The target is a DUF5615 domain-containing protein from Halobacteria.

Target sequence: MQILADTNVPDEYVSALRGDGHTVVYSRDITQLGPEASDAAITEYAESEGYAILSTDVSDFSERDATVPILVAPQDMSGGDVRAAVARLAALPFDPAETEPIWLTGL

Starting minibinder: SQEDQQNLDLAVMLAETIKENRKRGRKPSEKIIEMVREAVETVKKSDDPKVLEAFKKYEDKIEKALQ

The predicted pose of the binder on its target:
């Protein structure tokens, strides 16, 4: 999975997801975006490049009809929990881009 | 069966999503509610006793999410 991580996403989550073979990039490290990009710009980039968005809360990404999955992993999860939840999500028979932001908690 | 387990996992995950988004003032869409209800219907008809046993553990959480 290609995953665009929001600024507040712990490094532990990114490392765990990369360990499972996902392509994970922070939005702040994307040349077209930078560290101060708006949530609208981040969403637009994710849609154009085919990234799912990973965030720790739904605040600003919630305003939208994004065409990519928005995944929410609060900061109290472990990297192992996030990795396992994404693997379970990927095995499920639905398109997460067609629903509201998906919380990775409780899995 | 694997299909029945996948439907249970889907219902549980989407129920969690409904609950957490509602805490933040976000009403669940009709689409996500229908997805949960359809998954639950499939699980209730399962012949797999392991799936039915697991469903009992999550049934109250799922019903509360749909309220």
């Amino acid at each position: 999975m290609q995953i665009l991580a929001d600024t507040n996403v712990p490094d532990e989550y990114v490392s765990a997801l990369r360990g499972d073979g996902h392509t994970v990039v922070y939005s702040r490290d994307i040349t077209q975006l930078g560290p101060e990009a708006s949530d609208a710009a981040i969403t637009e980039y994710a849609e154009s490049e085919g990234y799912a968005i990973l965030s720790t809360d739904v605040s600003d990404f919630s305003e939208r009809d994004a065409t990519v999955p928005i995944l929410v992993a609060p900061q109290d999860m472990s990297g192992g929990d996030v990795r396992a939840a994404v693997a379970r999500l990927a095995a499920l028979p639905f398109d997460p881009a067609e629903t509201e932001p998906i919380w990775l908690t409780g899995l | 069966s694997q299909e029945d387990q996948q439907n249970l996992d889907l219902a549980v995950m989407l129920a969690e999503t409904i609950k957490e988004n509602r805490k933040r003032g976000r009403k669940p869409s009709e689409k996500i509610i229908e997805m949960v209800r359809e998954a639950v219907e499939t699980v209730k008809k399962s012949d797999d006793p392991k799936v039915l046993e697991a469903f009992k553990k999550y049934e109250d959480k799922i019903e509360k999410a749909l309220q």

None of these binders was made or tested, so every structure and binding effect described here is a computed prediction.

## Trial 1: R24H+K31E

With R24H+K31E, the binder was expected to bind less tightly than the starting design. The binder's Arg24 and Lys31 had formed salt bridges with the target's Asp57 and Glu98, respectively. His24 still lay against target Val58 and Trp103, but both bridges disappeared and the binder shifted. Removing positive charges from beside acidic residues probably hurt, and Glu31 may also have been repelled by its former partner.

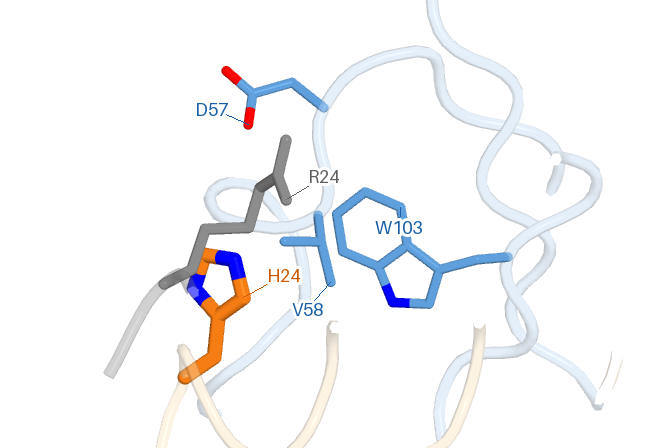
R24H near target Asp57, Val58 and Trp103, with the old side chain in gray, the new one in orange and target residues in blue. Here and below, any dashes link polar atoms that lie close in one sampled model; the text goes by what most predictions agree on, which may be fewer bonds.

## Trial 2: Q6M+L14I+E16S+K61N

The predicted effect of Q6M+L14I+E16S+K61N on affinity was strongly detrimental. In the binder's first helix, Met6 settled against target Pro93, and Ile14 kept leucine's contact with target Phe94. The short Ser16, however, lost glutamate's hydrogen bond to target Thr105, and packing against target Val58, Thr99 and Ile102 thinned elsewhere. Binder position 61 had no lasting contact either way. The scattered losses seem to have outweighed the gain.

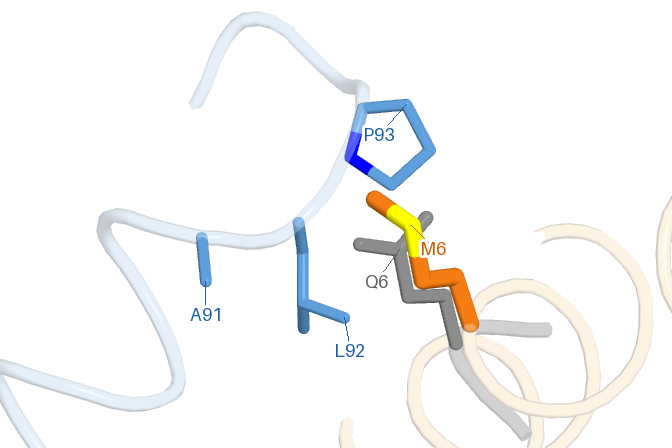
Q6M beside target Ala91, Leu92 and Pro93.

## Trial 3: E20D+R26N

For E20D+R26N, the computed binding verdict was very unfavorable. The binder's Glu20 had rested on target Trp103, while Arg26 reached from the loop after the first helix to touch target Val58 and hydrogen-bond to Ser62. Both replacements are shorter and may have fallen out of reach, though the variant could not be placed reliably enough to tell.

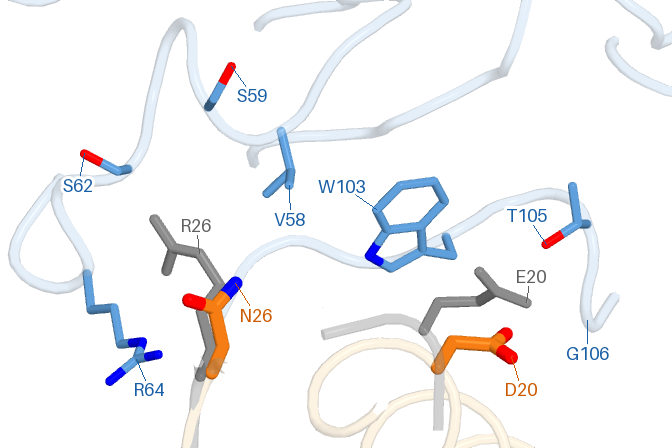
R26N and E20D with target residues including Val58, Ser62, Arg64 and Trp103.

## Trial 4: D9I+M13L+T17L+N21M

Judged against the starting design, D9I+M13L+T17L+N21M brought a large reduction in predicted binding. The binder's Asp9 had only grazed target Leu92, but Met13 sat in a hydrophobic patch, and Thr17 and Asn21 hydrogen-bonded to the target backbone at Trp103 and Pro101. No dependable pose emerged. One plausible cause is that leucine and methionine side chains cannot replace those polar links to the backbone.

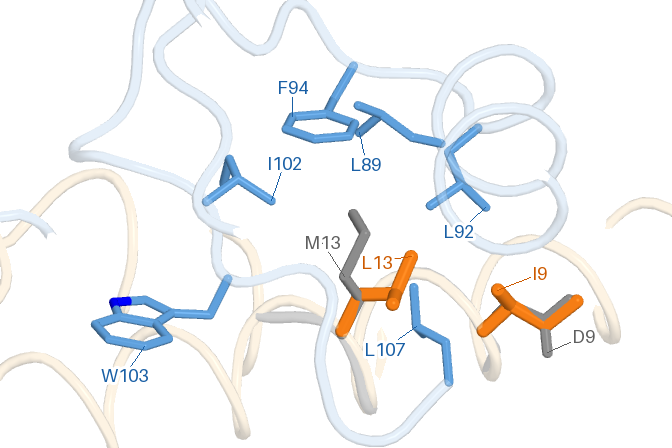
M13L and D9I laid onto the earlier pose, near target Leu89, Leu92, Phe94 and Ile102.

## Trial 5: L14Y+T17S+R26E+I32Y

After L14Y+T17S+R26E+I32Y, the binder was predicted to hold the target far more loosely than the starting design did. Bulky tyrosines replaced the binder's Leu14 and Ile32, which had touched target Phe94 and Glu100. Ser17 lacked threonine's methyl group beside target Ile102, and Glu26 reversed the charge beside target Ser62. The new arrangement was uncertain, leaving crowding, lost packing and charge all possible explanations.

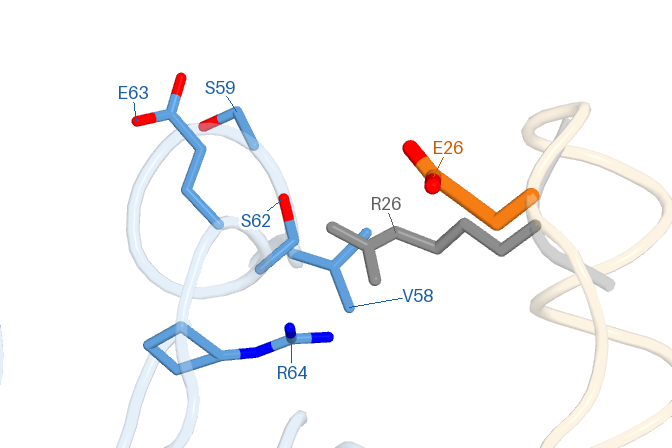
R26E laid onto the earlier pose, near target Val58, Ser62, Glu63 and Arg64.

## Trial 6: N21Q+S29A+K31Q+I32M

In the N21Q+S29A+K31Q+I32M variant, modelled recognition of the target was much poorer. These binder positions had all gripped one stretch of the target: Asn21 at Pro101 and Trp103, Ser29 and Ile32 at Glu100, and Lys31 at Glu98. No trustworthy pose resulted. Although the substitutions look mild, losing a hydroxyl and a charge while lengthening an amide could have undone a closely fitted polar network.

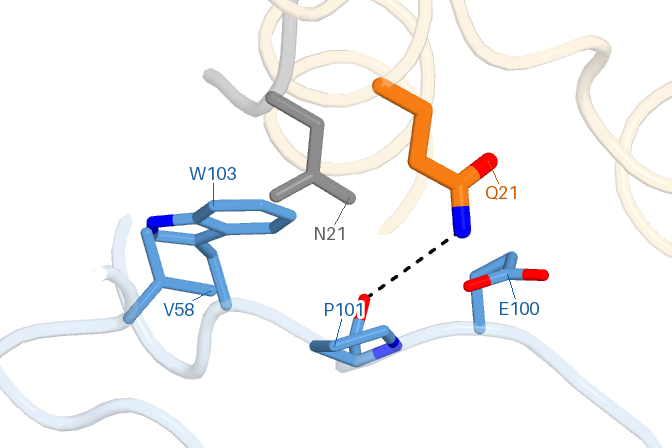
N21Q with target Val58, Glu100, Pro101 and Trp103.

## Trial 7: M13W+N21I+P28H

With M13W+N21I+P28H, the binder was expected to bind far less tightly. Its flexible Met13 had fitted among target Leu89, Leu92, Phe94, Ile102 and Leu107, where a rigid tryptophan may be too large. Binder Ile21 could not supply asparagine's side-chain hydrogen bonds, while Pro28 had only brushed target Glu100. The variant's placement was unresolved, and the starting design remained the best design so far.

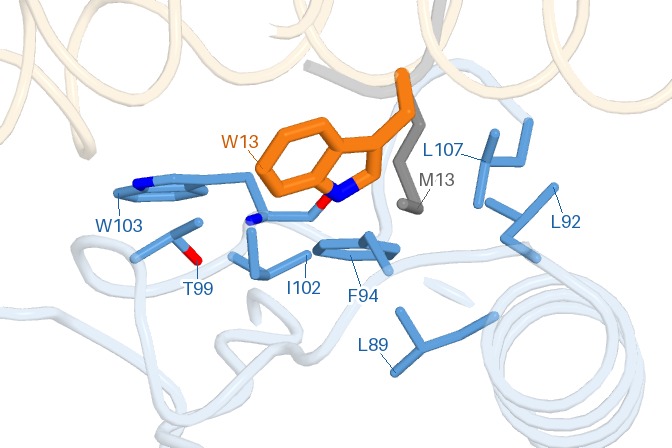
M13W laid onto the earlier pose, among target Leu89, Leu92, Phe94, Ile102 and Leu107.

## Trial 8: Q6E+E20Q

The predicted effect of Q6E+E20Q on affinity was beneficial, and both substitutions were carried forward. Local contacts explain little: binder Gln20 lay on target Trp103 as glutamate had, and Glu6 only skimmed target Arg88. The whole binder shifted, however. Its Leu10 gained target Arg88 and its Val12 gained Gly106 and Leu107, at the cost of some packing on target Leu92 and Phe94. Attraction between the new glutamate and the arginine may have encouraged the move.

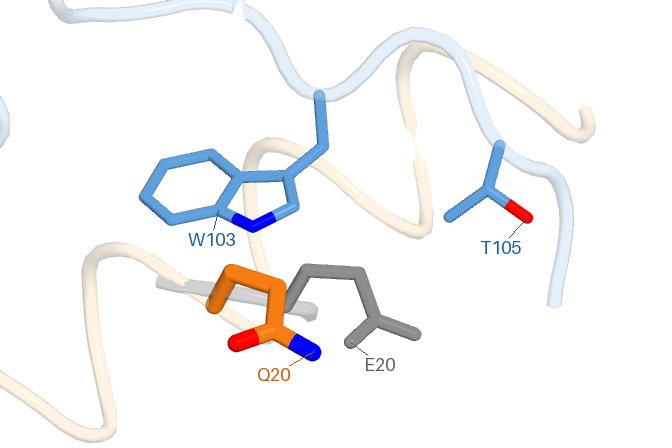
E20Q beside target Trp103 and Thr105.

## Trial 9: Q20E+M35Y+A54L+K61F

For Q20E+M35Y+A54L+K61F, the computed binding verdict was unfavorable. In the binder's second helix, Tyr35 kept methionine's contact with target Phe94 and added hydrogen bonds to Glu98 and the Asp95 backbone. In the third helix, Leu54 found no partner and Phe61 lost lysine's contact with target Leu107. Binder Glu20 stayed on target Trp103, but the first helix lost packing elsewhere, which may have outweighed the new hydrogen bonds.

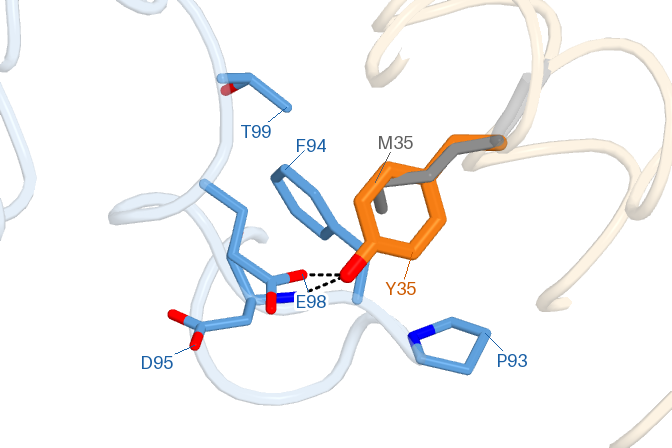
M35Y near target Phe94, Asp95, Glu98 and Thr99, with the old binder laid onto the new pose.

## Trial 10: Q20Y+I32Y

Judged against the best design so far, Q20Y+I32Y caused a large reduction in predicted binding. The binder's Gln20 had leaned on target Trp103, and its Ile32 on Thr99 and Glu100. As in the earlier trial containing I32Y, no convincing pose was found. That suggests limited room for a ring at position 32, although the substitution was never made alone.

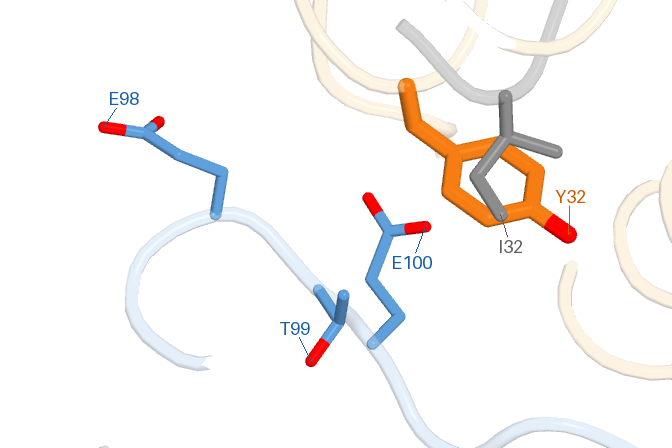
I32Y beside target Glu98, Thr99 and Glu100.

## Trial 11: Q5Y+N7D+K61L

After Q5Y+N7D+K61L, the binder was predicted to hold on more loosely than the best design so far. Its Tyr5 reached target Leu107, which glutamine had not, and its Leu8 and Asp9 joined in. Binder Asp7 made no lasting contact, and Leu61 gave up lysine's hold on Leu107. Farther along the first helix, Met13, Ala15 and Glu16 each lost packing, so contact seems to have been redistributed at a net cost.

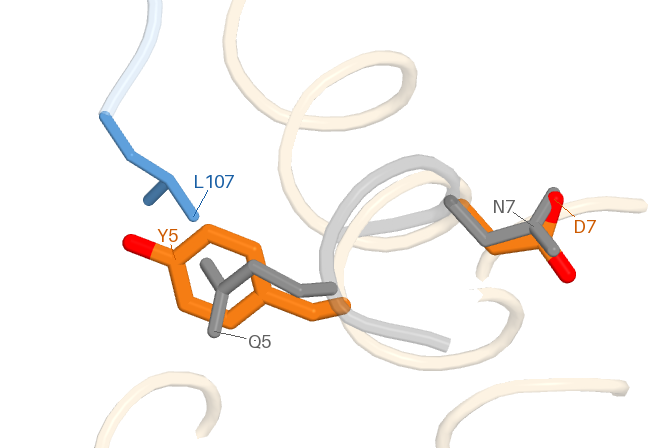
Q5Y and N7D with target Leu107.

## Trial 12: D9A+M35Y+K61F

In the D9A+M35Y+K61F variant, modelled recognition of the target was better, and all three substitutions were kept. Binder Ala9 gave up aspartate's salt bridge to target Arg88 but nestled against both Arg88 and Leu107. Binder Tyr35 covered target Leu92 and Phe94, as methionine had, and added Pro93, while Phe61 lost lysine's contact with the target.

M35Y and K61F had also appeared in trial 9, so their company evidently mattered. The small alanine may have let the first helix settle better, consistent with new contacts from binder Met13 to target Ile102 and from binder Leu14 to target Phe94.

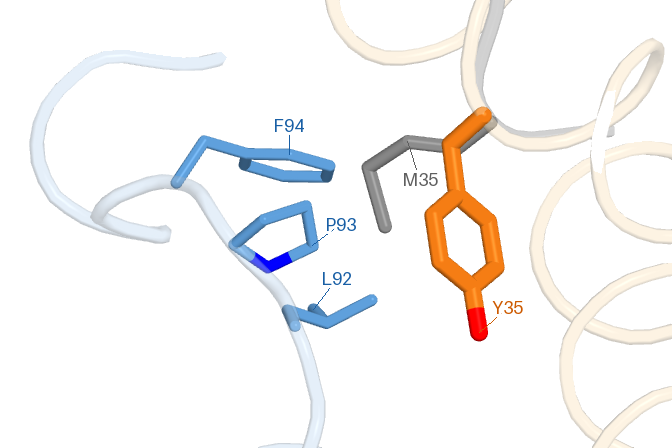
M35Y with target Leu92, Pro93 and Phe94.

## Trial 13: Q5Y+K19R+A54L+F61L

With Q5Y+K19R+A54L+F61L, the binder was expected to bind more tightly, making this the best design so far. Its Tyr5 and Leu54 both reached target Leu107 from previously unengaged positions, while its Arg19 and Leu61 stayed off the interface. Enclosing the target's terminal leucine between the first and third helices probably helped by burying hydrophobic surface. Q5Y and A54L had each appeared in a losing combination, so any benefit seems to depend on context.

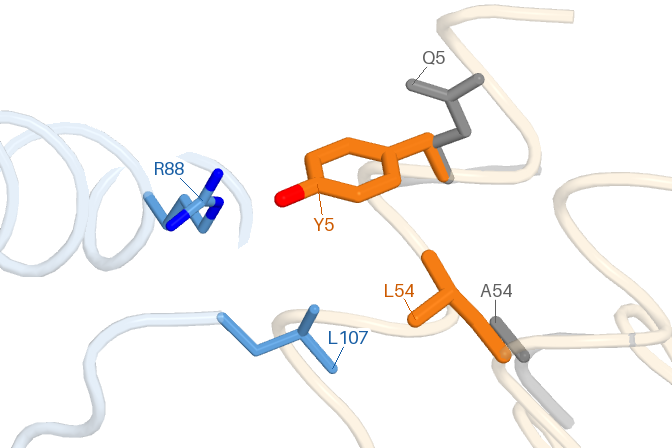
Q5Y and A54L with target Arg88 and Leu107.

## Trial 14: Y5F+R24F+K31H+Y58K

The predicted effect of Y5F+R24F+K31H+Y58K on affinity was detrimental. By now, binder Arg24 hydrogen-bonded to target Ser62 and formed a salt bridge with Glu63, whereas Phe24 offered only packing. Binder His31 likewise kept target Phe94 but lost the bridge to Glu98. The binder's Phe5 and Lys58 still touched target Leu107, though its Leu54 no longer did. As in trial 1, lost charge pairing is a likely cause.

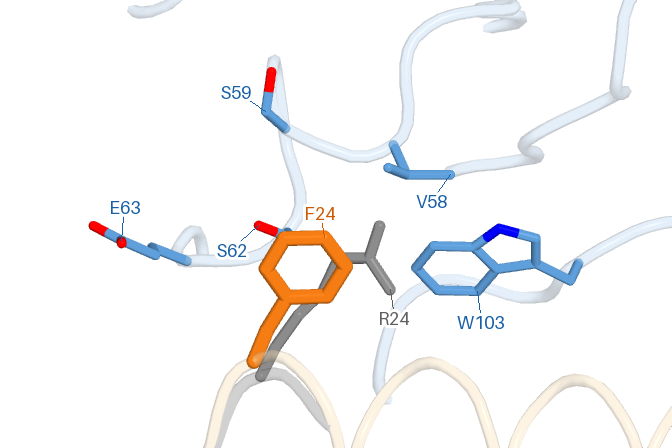
R24F with target Val58, Ser62, Glu63 and Trp103.

## Trial 15: A9E+L54K+L61K

For A9E+L54K+L61K, the computed binding verdict was unfavorable. Binder Glu9 gained a salt bridge to target Arg88, but binder Glu6 lost its own, so the arginine merely changed partners. The binder's Lys54 hardly reached target Leu107, its Tyr5 and Leu8 let go of that residue, and position 61 remained out of contact. The added charges appear to have opened the hydrophobic cluster for little return.

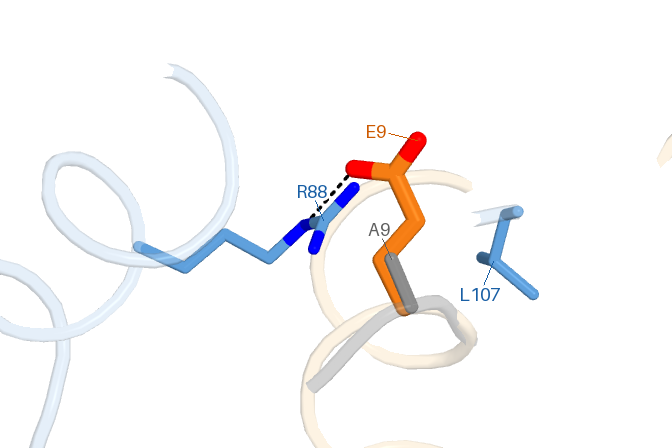
A9E beside target Arg88 and Leu107.

## Trial 16: Q20F+K31N

Judged against the best design so far, Q20F+K31N reduced predicted binding. Binder Phe20 rested on target Trp103 just as glutamine had, finding no new partner. Binder Asn31 retained target Phe94 but, being neutral, could not keep lysine's salt bridge to Glu98. The binder's Val12, Met13 and Leu14 also lost hydrophobic contacts, so the cost may have extended beyond the missing charge.

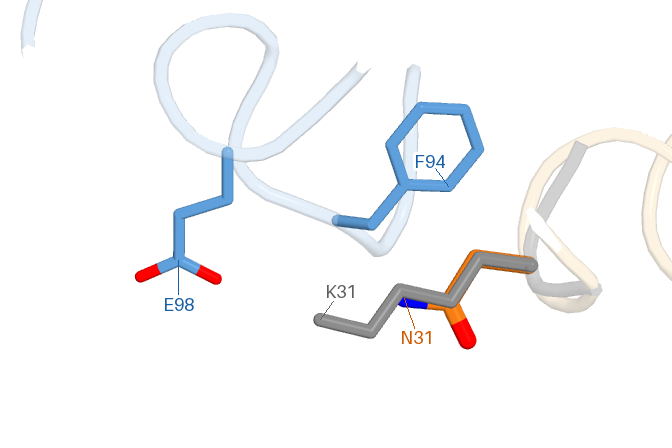
K31N beside target Phe94 and Glu98.

## Trial 17: Y5W+T17Y

After Y5W+T17Y, the binder was predicted to hold on far more loosely than the best design so far. Its Tyr5 had covered target Leu107, while its Thr17 fitted against target Ile102 and hydrogen-bonded to the Trp103 backbone. The variant had no reliable pose. Tyrosine probably cannot put its hydroxyl where the compact threonine did, although the larger Trp5 may also have contributed.

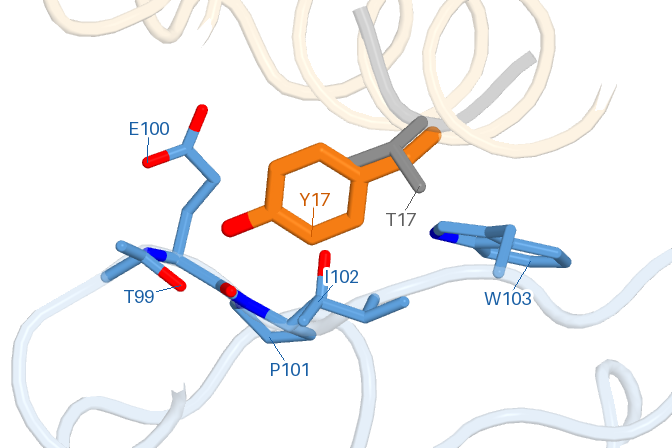
T17Y laid onto the earlier pose, beside target residues Thr99 to Trp103.

## The final design

The best design overall came from trial 13, and its predicted binding was far better than that of the starting design. It carried Q5Y+Q6E+D9A+K19R+E20Q+M35Y+A54L+K61L, and its interface was modelled with confidence.

Final sequence: SQEDYENLALAVMLAETIRQNRKRGRKPSEKIIEYVREAVETVKKSDDPKVLELFKKYEDLIEKALQ

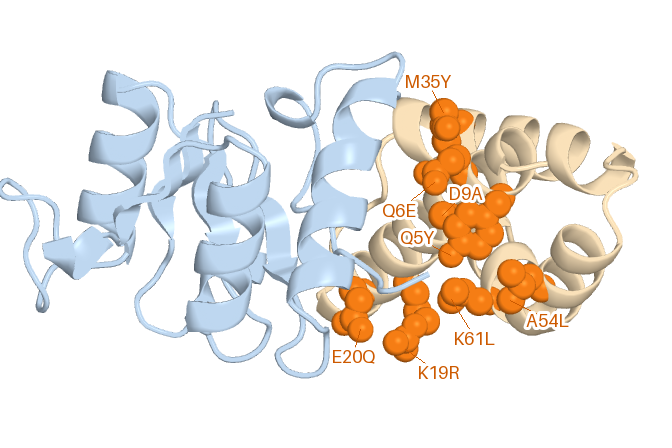
The final complex, with the target in pale blue, the binder in pale orange and side chains that differ from the start as orange spheres.

## What this target wants

The predictions favor compact polar side chains facing the target's backbone from Pro101 to Trp103, supplied by binder Thr17 and Asn21. Nearby, they favor a flexible hydrophobic Met13 against target Leu89, Ile102 and Leu104, and an aliphatic Ile32 against target Phe94, Thr99 and Glu100. Every variant that altered one of these binder positions fared far worse, though always with other substitutions present.

Around that center, the predictions favor broad hydrophobic cover. Binder Tyr5, Leu8, the small Ala9, Val12, Leu54 and Tyr58 surrounded target Leu107. Binder Tyr35 spanned target Leu92 to Phe94, and a neutral Gln20 suited target Trp103.

At the edges, they favor complementary charges: binder Arg24, Arg26 and Lys31 paired with target Glu63, Asp65 and Glu98, and binder Glu6 with target Arg88. Binder Ser29 added hydrogen bonding to target Glu100.

In the binder, the predictions argue against large rings at positions 13, 17, 20 and 32, against removing the positive charges at 24, 26 and 31, and against adding charges to the cluster around target Leu107. A new hydrogen bond or salt bridge was not enough to improve predicted binding when existing packing was lost along with it.